Antibody side chains at the surface of a YolD-like protein

The target was a YolD-like protein from Gracilibacillus: MEKDMEKPILSVDQLEEMETTLNEALENSLPVTIKYHKNKRIHQVTGSIKTPKNGKITIVTSDDILFINIGEIIGVNTL

The starting antibody Fv, numbered sequentially along each chain, was: VH: QVQLQQSGAELVKPGASVKLSCKASGYSPPLLDINWVRQRPEQGLEWIGWINPSDGDAQYNEKFKGKATLTTDTSSSTAYMQLSRLTSEDSAVYFCARSNFAGYFDYWGQGTLVTVSA VL: DIVMTQSPATLSVTPGDRVSLSCRASQSVGYYLHWYQQKSHESPRLLIKYASSLQSGIPSRFSGSGSGSDFTLSINSVEPEDVGVYYCQNTHQSPTTFGAGTKLELK

This is the structural model for those sequences.
Amino acid sequence: MEKDMEKPILSVDQLEEMETTLNEALENSLPVTIKYHKNKRIHQVTGSIKTPKNGKITIVTSDDILFINIGEIIGVNTL
Amino acid sequence: QVQLQQSGAELVKPGASVKLSCKASGYSPPLLDINWVRQRPEQGLEWIGWINPSDGDAQYNEKFKGKATLTTDTSSSTAYMQLSRLTSEDSAVYFCARSNFAGYFDYWGQGTLVTVSA
Amino acid sequence: DIVMTQSPATLSVTPGDRVSLSCRASQSVGYYLHWYQQKSHESPRLLIKYASSLQSGIPSRFSGSGSGSDFTLSINSVEPEDVGVYYCQNTHQSPTTFGAGTKLELK
């Protein structure tokens, strides 16, 4: 049975790093791995991001298209 | 440098419609959200909605549903806002502003004055 | 909708004063709180993003602090050119909302 997770609190520096990483990936069409907290769980998804929408990020994987609220994102890395 | 160029002032009669434009330049690709903001005389800022130029998806503040219609021209990097069935309550300056996924507005247009007068 | 409450509505200052402007959110917005300055007859301009991160090109006399639901914009030595209206903005959830503004004016 998985244990519920509280949402990690990101620092301002971490938020700025996430923004920089996402902008770079969008401009250069780089895949990203996004960690996000939803329904008391930590999730991870890897794919290509689409043009950002206010309050949401669209990520396209091999199998799916997901919409992740920006406030739920706790980490982003490029591959 | 990033620029948002808005169309010129409009003087219109009650009941008319007006279509405002906001042309984005100075960044590539020009696919970030364009937001629209109303400021009535001596009032604060009211978010109207945004449109994403890559897919035409838009979200509206519920207060402006039925009043504002957002569209884009995919070839010219221009966002449009149509305001319909104008009344004196619609007299205001209308701004466009760019945002990314974080939602803050880093660049603003100069504003378009709309005056609705009988 | 998240309501952003700014106080005071008007602040009268003398150049050189240190001033603080308050913005309170009706529920937590984390650090997704941003500040704008609007001078008379101009568009707003972004001053501070993420509650405390100073935007490029903005004078260092401006600073921001806070998180969650209570935020402060500070000007450590007011200059005459700082006259205008200051707005806070929530981008934590849709719809994005602004406070009613604080007008900064000279005595």
């Amino acid at each position: 049975m998985e244990k519920d997770m509280e949402k990690p609190i990101l620092s301002v520096d971490q938020l700025e790093e996430m923004e920089t990483t996402l902008n770079e990936a969008l401009e250069n069409s780089l895949p990203v791995t996004i960690k996000y907290h939803k329904n008391k769980r930590i999730h991870q998804v890897t794919g290509s991001i689409k043009t950002p929408k206010n309050g949401k990020i669209t990520i396209v994987t091999s199998d799916d298209i997901l919409f992740i609220n920006i406030g739920e994102i706790i980490g982003v890395n490029t591959l | 440098q990033v620029q948002l160029q808005q169309s010129g002032a409009e003087l219109v009669k009650p009941g008319a419609s007006v279509k405002l434009s906001c042309k984005a330049s100075g960044y590539s690709p020009p696919l970030l959200d364009i937001n629209w903001v109303r400021q009535r005389p001596e009032q604060g800022l009211e978010w109207i909605g945004w449109i994403n130029p890559s897919d035409g998806d838009a979200q509206y503040n519920e207060k402006f549903k039925g009043k504002a219609t957002l569209t884009t021209d995919t070839s010219s990097s221009t966002a449009y806002m149509q305001l319909s069935r104008l009344t004196s309550e619609d007299s205001a300056v209308y701004f466009c502003a760019r945002s990314n996924f974080a939602g803050y507005f880093d660049y603003w247009g100069q504003g378009t004055l709309v005056t609705v007068s009988a | 909708d998240i309501v952003m409450t700014q106080s005071p509505a008007t602040l009268s200052v003398t150049p050189g004063d240190r001033v603080s402007l308050s913005c309170r959110a009706s529920q937590s917005v984390g650090y997704y709180l941003h500040w704008y300055q609007q001078k008379s007859h101009e568009s707003p301009r972004l001053l501070i993003k993420y509650a405390s991160s100073l935007q490029s090109g903005i004078p260092s006399r401006f600073s921001g602090s806070g998180s969650g639901s209570d935020f402060t914009l500070s000007i450590n030595s007011v200059e005459p050119e700082d006259v205008g209206v200051y707005y806070c903005q929530n981008t934590h959830q849709s719809p994005t909302t602004f406070g009613a503004g604080t007008k900064l004016e000279l005595k």

All structures and binding changes were computed predictions, not laboratory measurements.

The first swap was light Y32S, and predicted binding worsened. In CDR-L1, light Tyr32 had rested against target Leu15, Ile70 and Gly71. The serine could not be placed reliably, but it was probably too small to cover this nonpolar patch. The starting design remained the current lead.

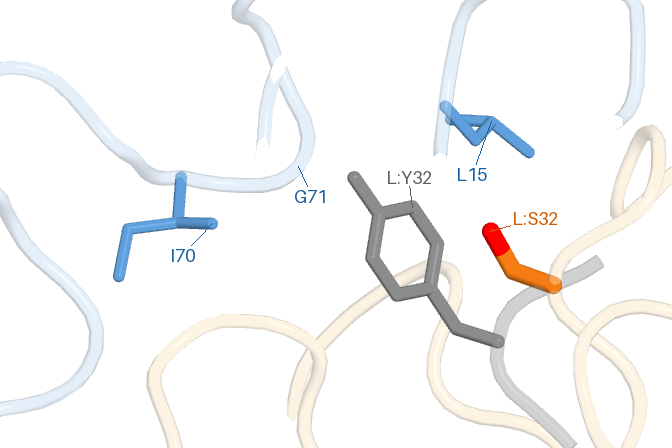
Light Y32S is shown with the old side chain gray, the new one orange, and target Leu15, Ile70 and Gly71 blue. Only one of the repeated predictions is pictured each time, with dashes for its possible hydrogen bonds; some don't hold up in repeat predictions, and the text doesn't count them.

When heavy D33E and Y104I were introduced, the computed verdict was impairment. Heavy Glu33 in CDR-H1 gained a hydrogen bond to the backbone of target Lys53, but heavy Ile104 in CDR-H3 lost the tyrosine's packing and hydrogen bond with target Glu19. That loss may have outweighed the gain, although the swaps were not tested separately.

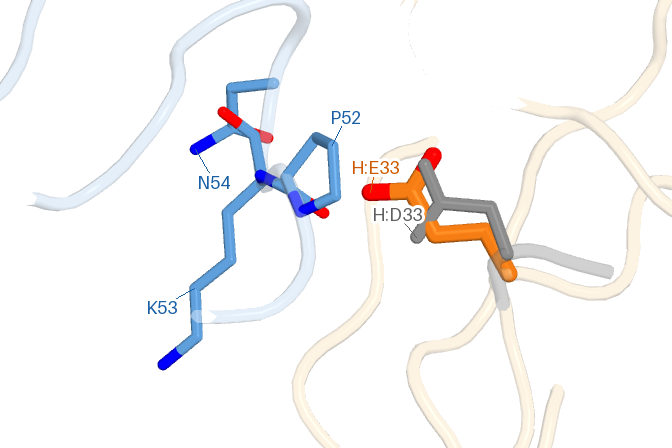
Heavy D33E is shown with target Pro52, Lys53 and Asn54.

With heavy A102M and light Y31L applied, predicted binding was enhanced. Heavy Ala102 had made no lasting contact, whereas the longer methionine reached target Met18, Glu19 and Ile70. Light Leu31 kept the tyrosine's contacts with target Val12 and Leu15 and added Ser11. Fuller packing plausibly helped, though neither swap could be credited alone. Both entered the current lead.

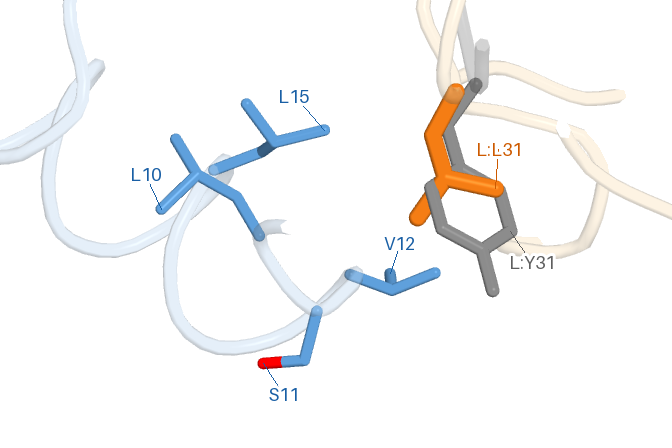
Light Y31L is shown with target Leu10, Ser11, Val12 and Leu15.

Next came heavy Y104N with light S52N, and modelled binding worsened. Light position 52 only grazed target Val12 either way, while the short heavy Asn104 let go of target Glu19. Losing the tyrosine was again the likelier cause, and both swaps were dropped.

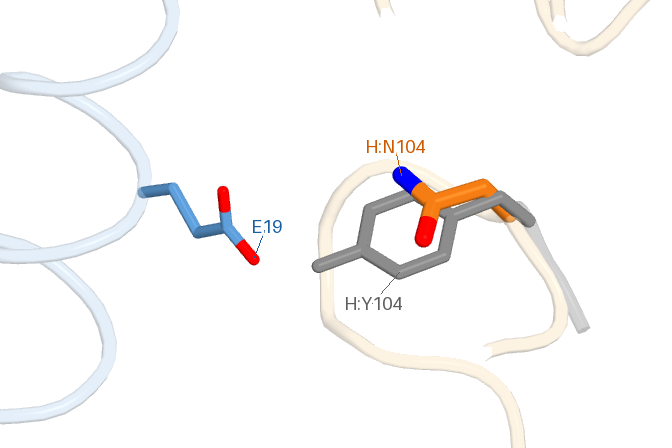
Heavy Y104N is shown with target Glu19.

Once light H92L was introduced, the predicted verdict was improvement. In CDR-L3, the histidine had brushed target Lys7 and Gly71, and the leucine brushed only Gly71. These contacts did not explain the gain. The variant became the current lead.

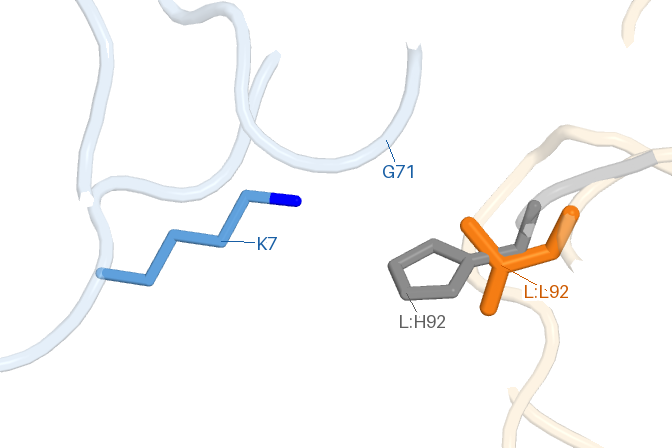
Light H92L is shown with target Lys7 and Gly71.

With heavy G103L applied, binding was expected to be reduced. The leucine hardly met the target, and despite new packing elsewhere, heavy Asp33 and Asn35 lost their hydrogen bonds to target Asn54. Bulk in place of a flexible glycine may have distorted CDR-H3 and its surroundings. The glycine stayed.

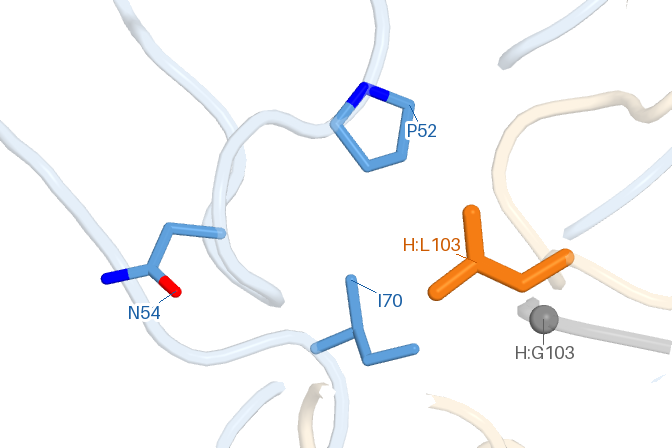
Heavy G103L is shown with target Pro52, Asn54 and Ile70.

For heavy D33Q with light S53W, predicted binding held about level. In CDR-L2, light Trp53 traded the serine's hydrogen bond to target Glu16 for packing against Val12 and Glu16. Heavy Gln33 shifted from target Lys53 and Asn54 to Pro52, and heavy Asp57 lost its salt bridge to target Lys53. Gains and losses may have cancelled, and neither swap was kept.

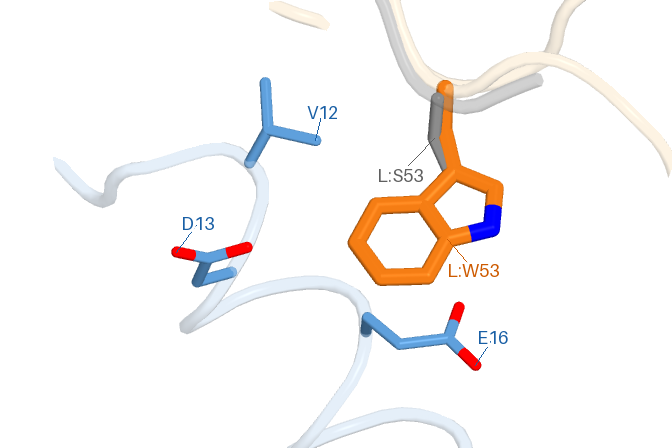
Light S53W is shown with target Val12, Asp13 and Glu16.

When heavy G103A and light Y32L were introduced, the modelled verdict was impairment. Light Leu32 still met target Leu15 but no longer reached Ile70 or Gly71, while heavy Ala103 made only glancing contact. The missing ring, the missing glycine or both could have been responsible, and the current lead stood.

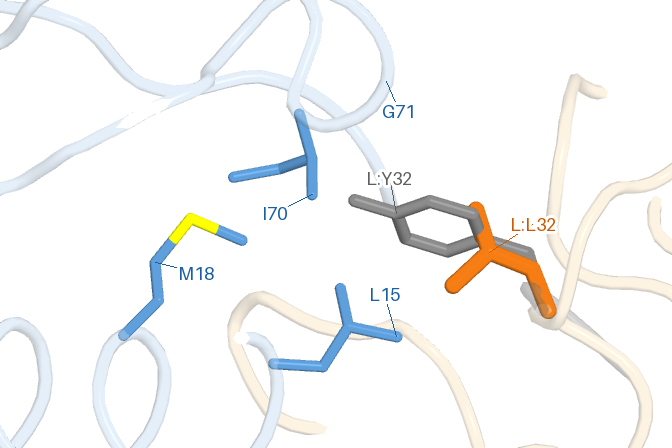
Light Y32L is shown with target Leu15, Met18, Ile70 and Gly71.

With heavy D55K in place, predicted binding was reduced. This CDR-H2 aspartate had formed a salt bridge with target Lys53, whereas the lysine merely skimmed target Lys50. A positive charge probably suited this lysine-bearing loop poorly, and the swap was discarded.

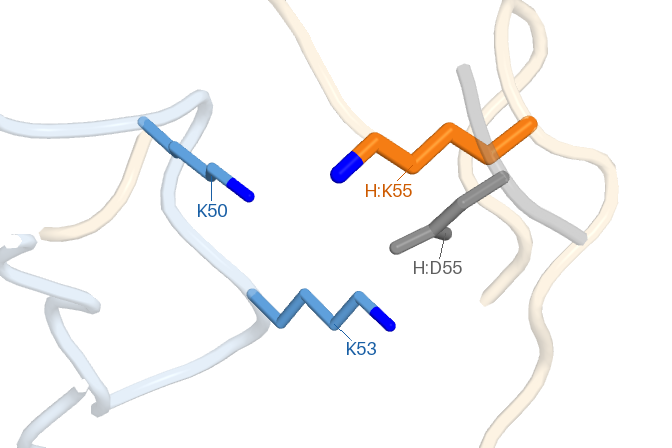
Heavy D55K is shown with target Lys50 and Lys53.

The next swap was light S53N, and computed binding held. Asparagine, like serine, hydrogen-bonded to target Glu16, suggesting that either small polar side chain could serve. The current lead kept its serine.

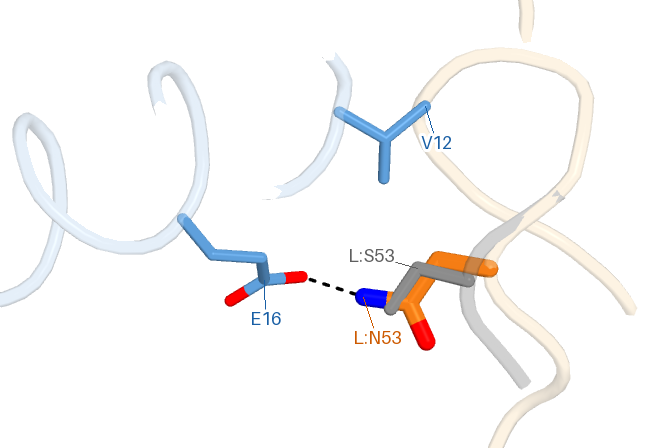
Light S53N is shown with target Val12 and Glu16.

When heavy F101L and light Y50H were introduced, the prediction was impaired binding. Heavy Phe101 had nestled among the hydrophobic target residues Leu22, Leu26, Ile49, Pro52 and Ile57, and of these the leucine retained only Leu22 and Pro52. Light His50 hydrogen-bonded to target Glu16 where the tyrosine had bonded to Glu19, and light Lys49 lost its salt bridge to that same Glu19. Either smaller side chain could have caused the decline, and neither was kept.

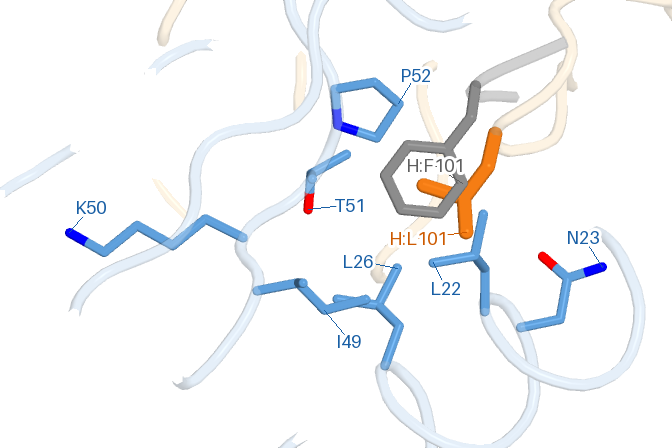
Heavy F101L is shown with target Leu22, Asn23, Leu26, Ile49 and Pro52.

With heavy D33N applied, modelled binding was enhanced. The aspartate had lain against target Lys53 and bonded to the backbone of Asn54. The asparagine instead packed against target Pro52 and hydrogen-bonded both to its backbone and to Asn54. An amide can donate hydrogen bonds as well as accept them, which probably suited this loop better than a carboxylate. This variant became the current lead.

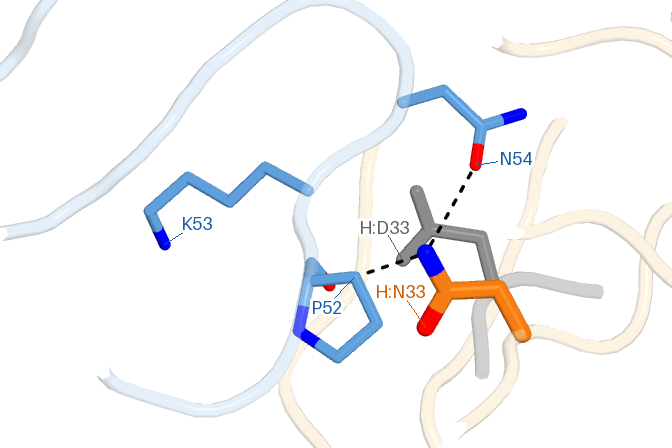
Heavy D33N is shown with target Pro52, Lys53 and Asn54.

For heavy N52D with light Y32F, predicted binding held. Heavy Asp52 replaced faint contacts with a hydrogen bond to target Thr51 and a salt bridge to Lys53. Light Phe32 preserved the ring's packing but, lacking a hydroxyl, lost the bond to the backbone of target Ile70. The effects may have been small or offsetting, and neither swap was carried forward.

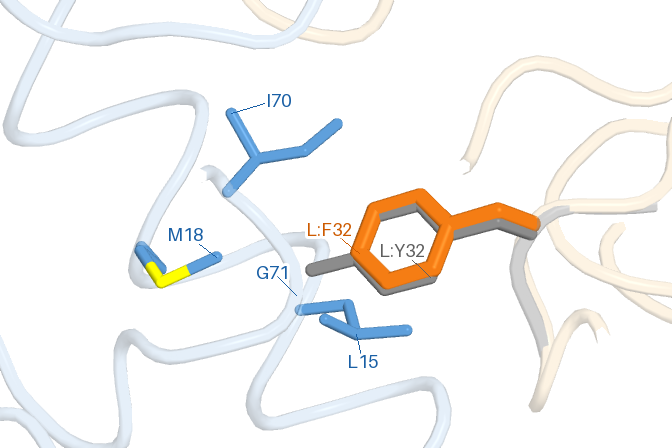
Light Y32F is shown with target Leu15, Met18, Ile70 and Gly71.

When light Y32F was introduced with heavy F105Y, the computed verdict was essentially no change. Heavy position 105 lost only a faint touch on target Asn54, and light Phe32 again covered target Leu15, Ile70 and Gly71. The ring at light position 32 thus seemed to matter more than its hydroxyl. The current lead was retained.

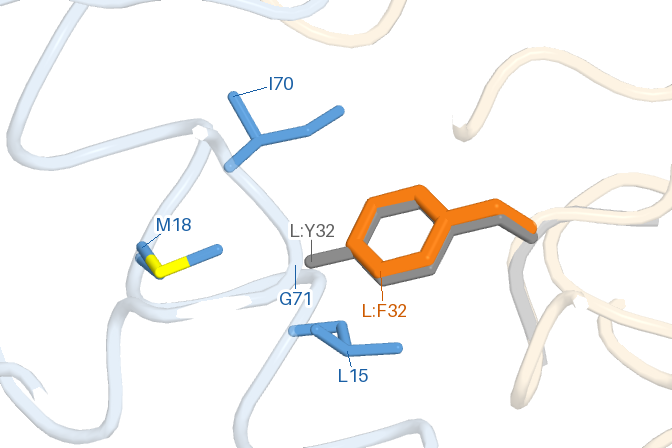
Light Y32F is shown beside target Leu15, Met18, Ile70 and Gly71.

With heavy L31M applied, binding was expected to be maintained. The methionine in CDR-H1 kept the leucine's contact with target Leu26 but not with Glu27, which suggested that the latter contributed little. The leucine stayed.

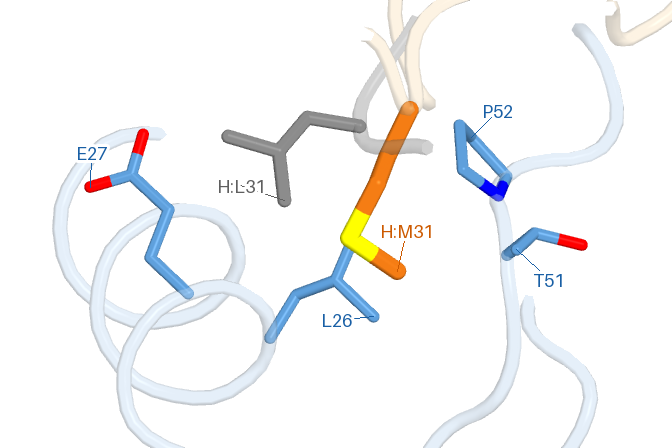
Heavy L31M is shown with target Leu26, Glu27, Thr51 and Pro52.

Another variant paired heavy P30L with light L31I, and predicted binding worsened. Heavy position 30 remained at the fringe of the interface, while light Ile31 lost target Ser11. Heavy Met102 also left target Met18, and light Lys49 lost its salt bridge to target Glu19. Removing a rigid proline or moving the leucine's branch point may have shifted the fit, and both swaps were dropped.

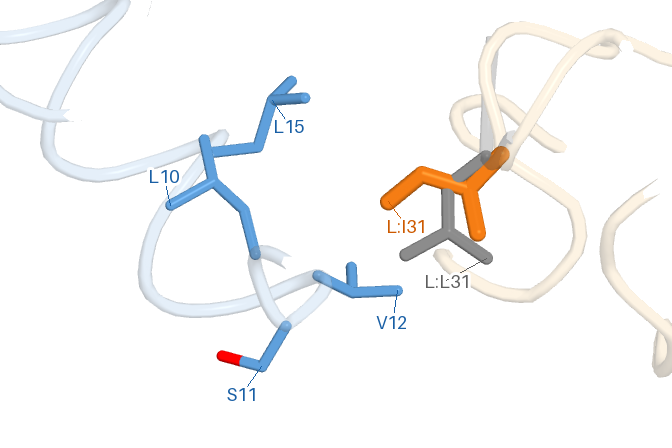
Light L31I is shown with target Leu10, Ser11, Val12 and Leu15.

The best design carried heavy D33N and A102M with light Y31L and H92L, and its predicted binding was far better than that of the start: VH: QVQLQQSGAELVKPGASVKLSCKASGYSPPLLNINWVRQRPEQGLEWIGWINPSDGDAQYNEKFKGKATLTTDTSSSTAYMQLSRLTSEDSAVYFCARSNFMGYFDYWGQGTLVTVSA VL: DIVMTQSPATLSVTPGDRVSLSCRASQSVGLYLHWYQQKSHESPRLLIKYASSLQSGIPSRFSGSGSGSDFTLSINSVEPEDVGVYYCQNTLQSPTTFGAGTKLELK

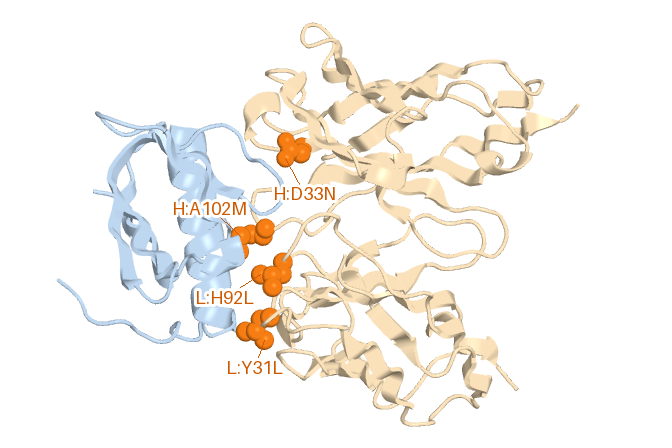
The final complex is shown with the target pale blue, the binder pale orange, and side chains that differ from the start as orange spheres.

Overall, the predictions favored generous hydrophobic cover of the target's helices. Heavy Phe101 lay against target Leu22 and Leu26, heavy Met102 reached target Met18, light Leu31 met target Val12 and Leu15, and an aromatic ring at light position 32 spanned target Leu15, Ile70 and Gly71. Leucine was also favored at light position 92, for no evident structural reason.

The favored polar contacts centered on two sites. Target Glu19 was held by heavy Asn100 and Tyr104 and light Tyr50 and Lys49, with a small hydrogen-bond donor at light position 53 serving nearby target Glu16. The target loop from Thr51 to Asn54 was best matched by asparagine at heavy position 33, supported by heavy Asn35, Trp50 and Ser99 and the acidic heavy Asp55 and Asp57.

The predictions argued against losing the ring at light position 32, adding bulk at heavy Gly103, or placing a positive charge at heavy position 55. On the less certain evidence of paired swaps, they also favored leaving heavy Pro30, Phe101 and Tyr104 and light Leu31 and Tyr50 in place.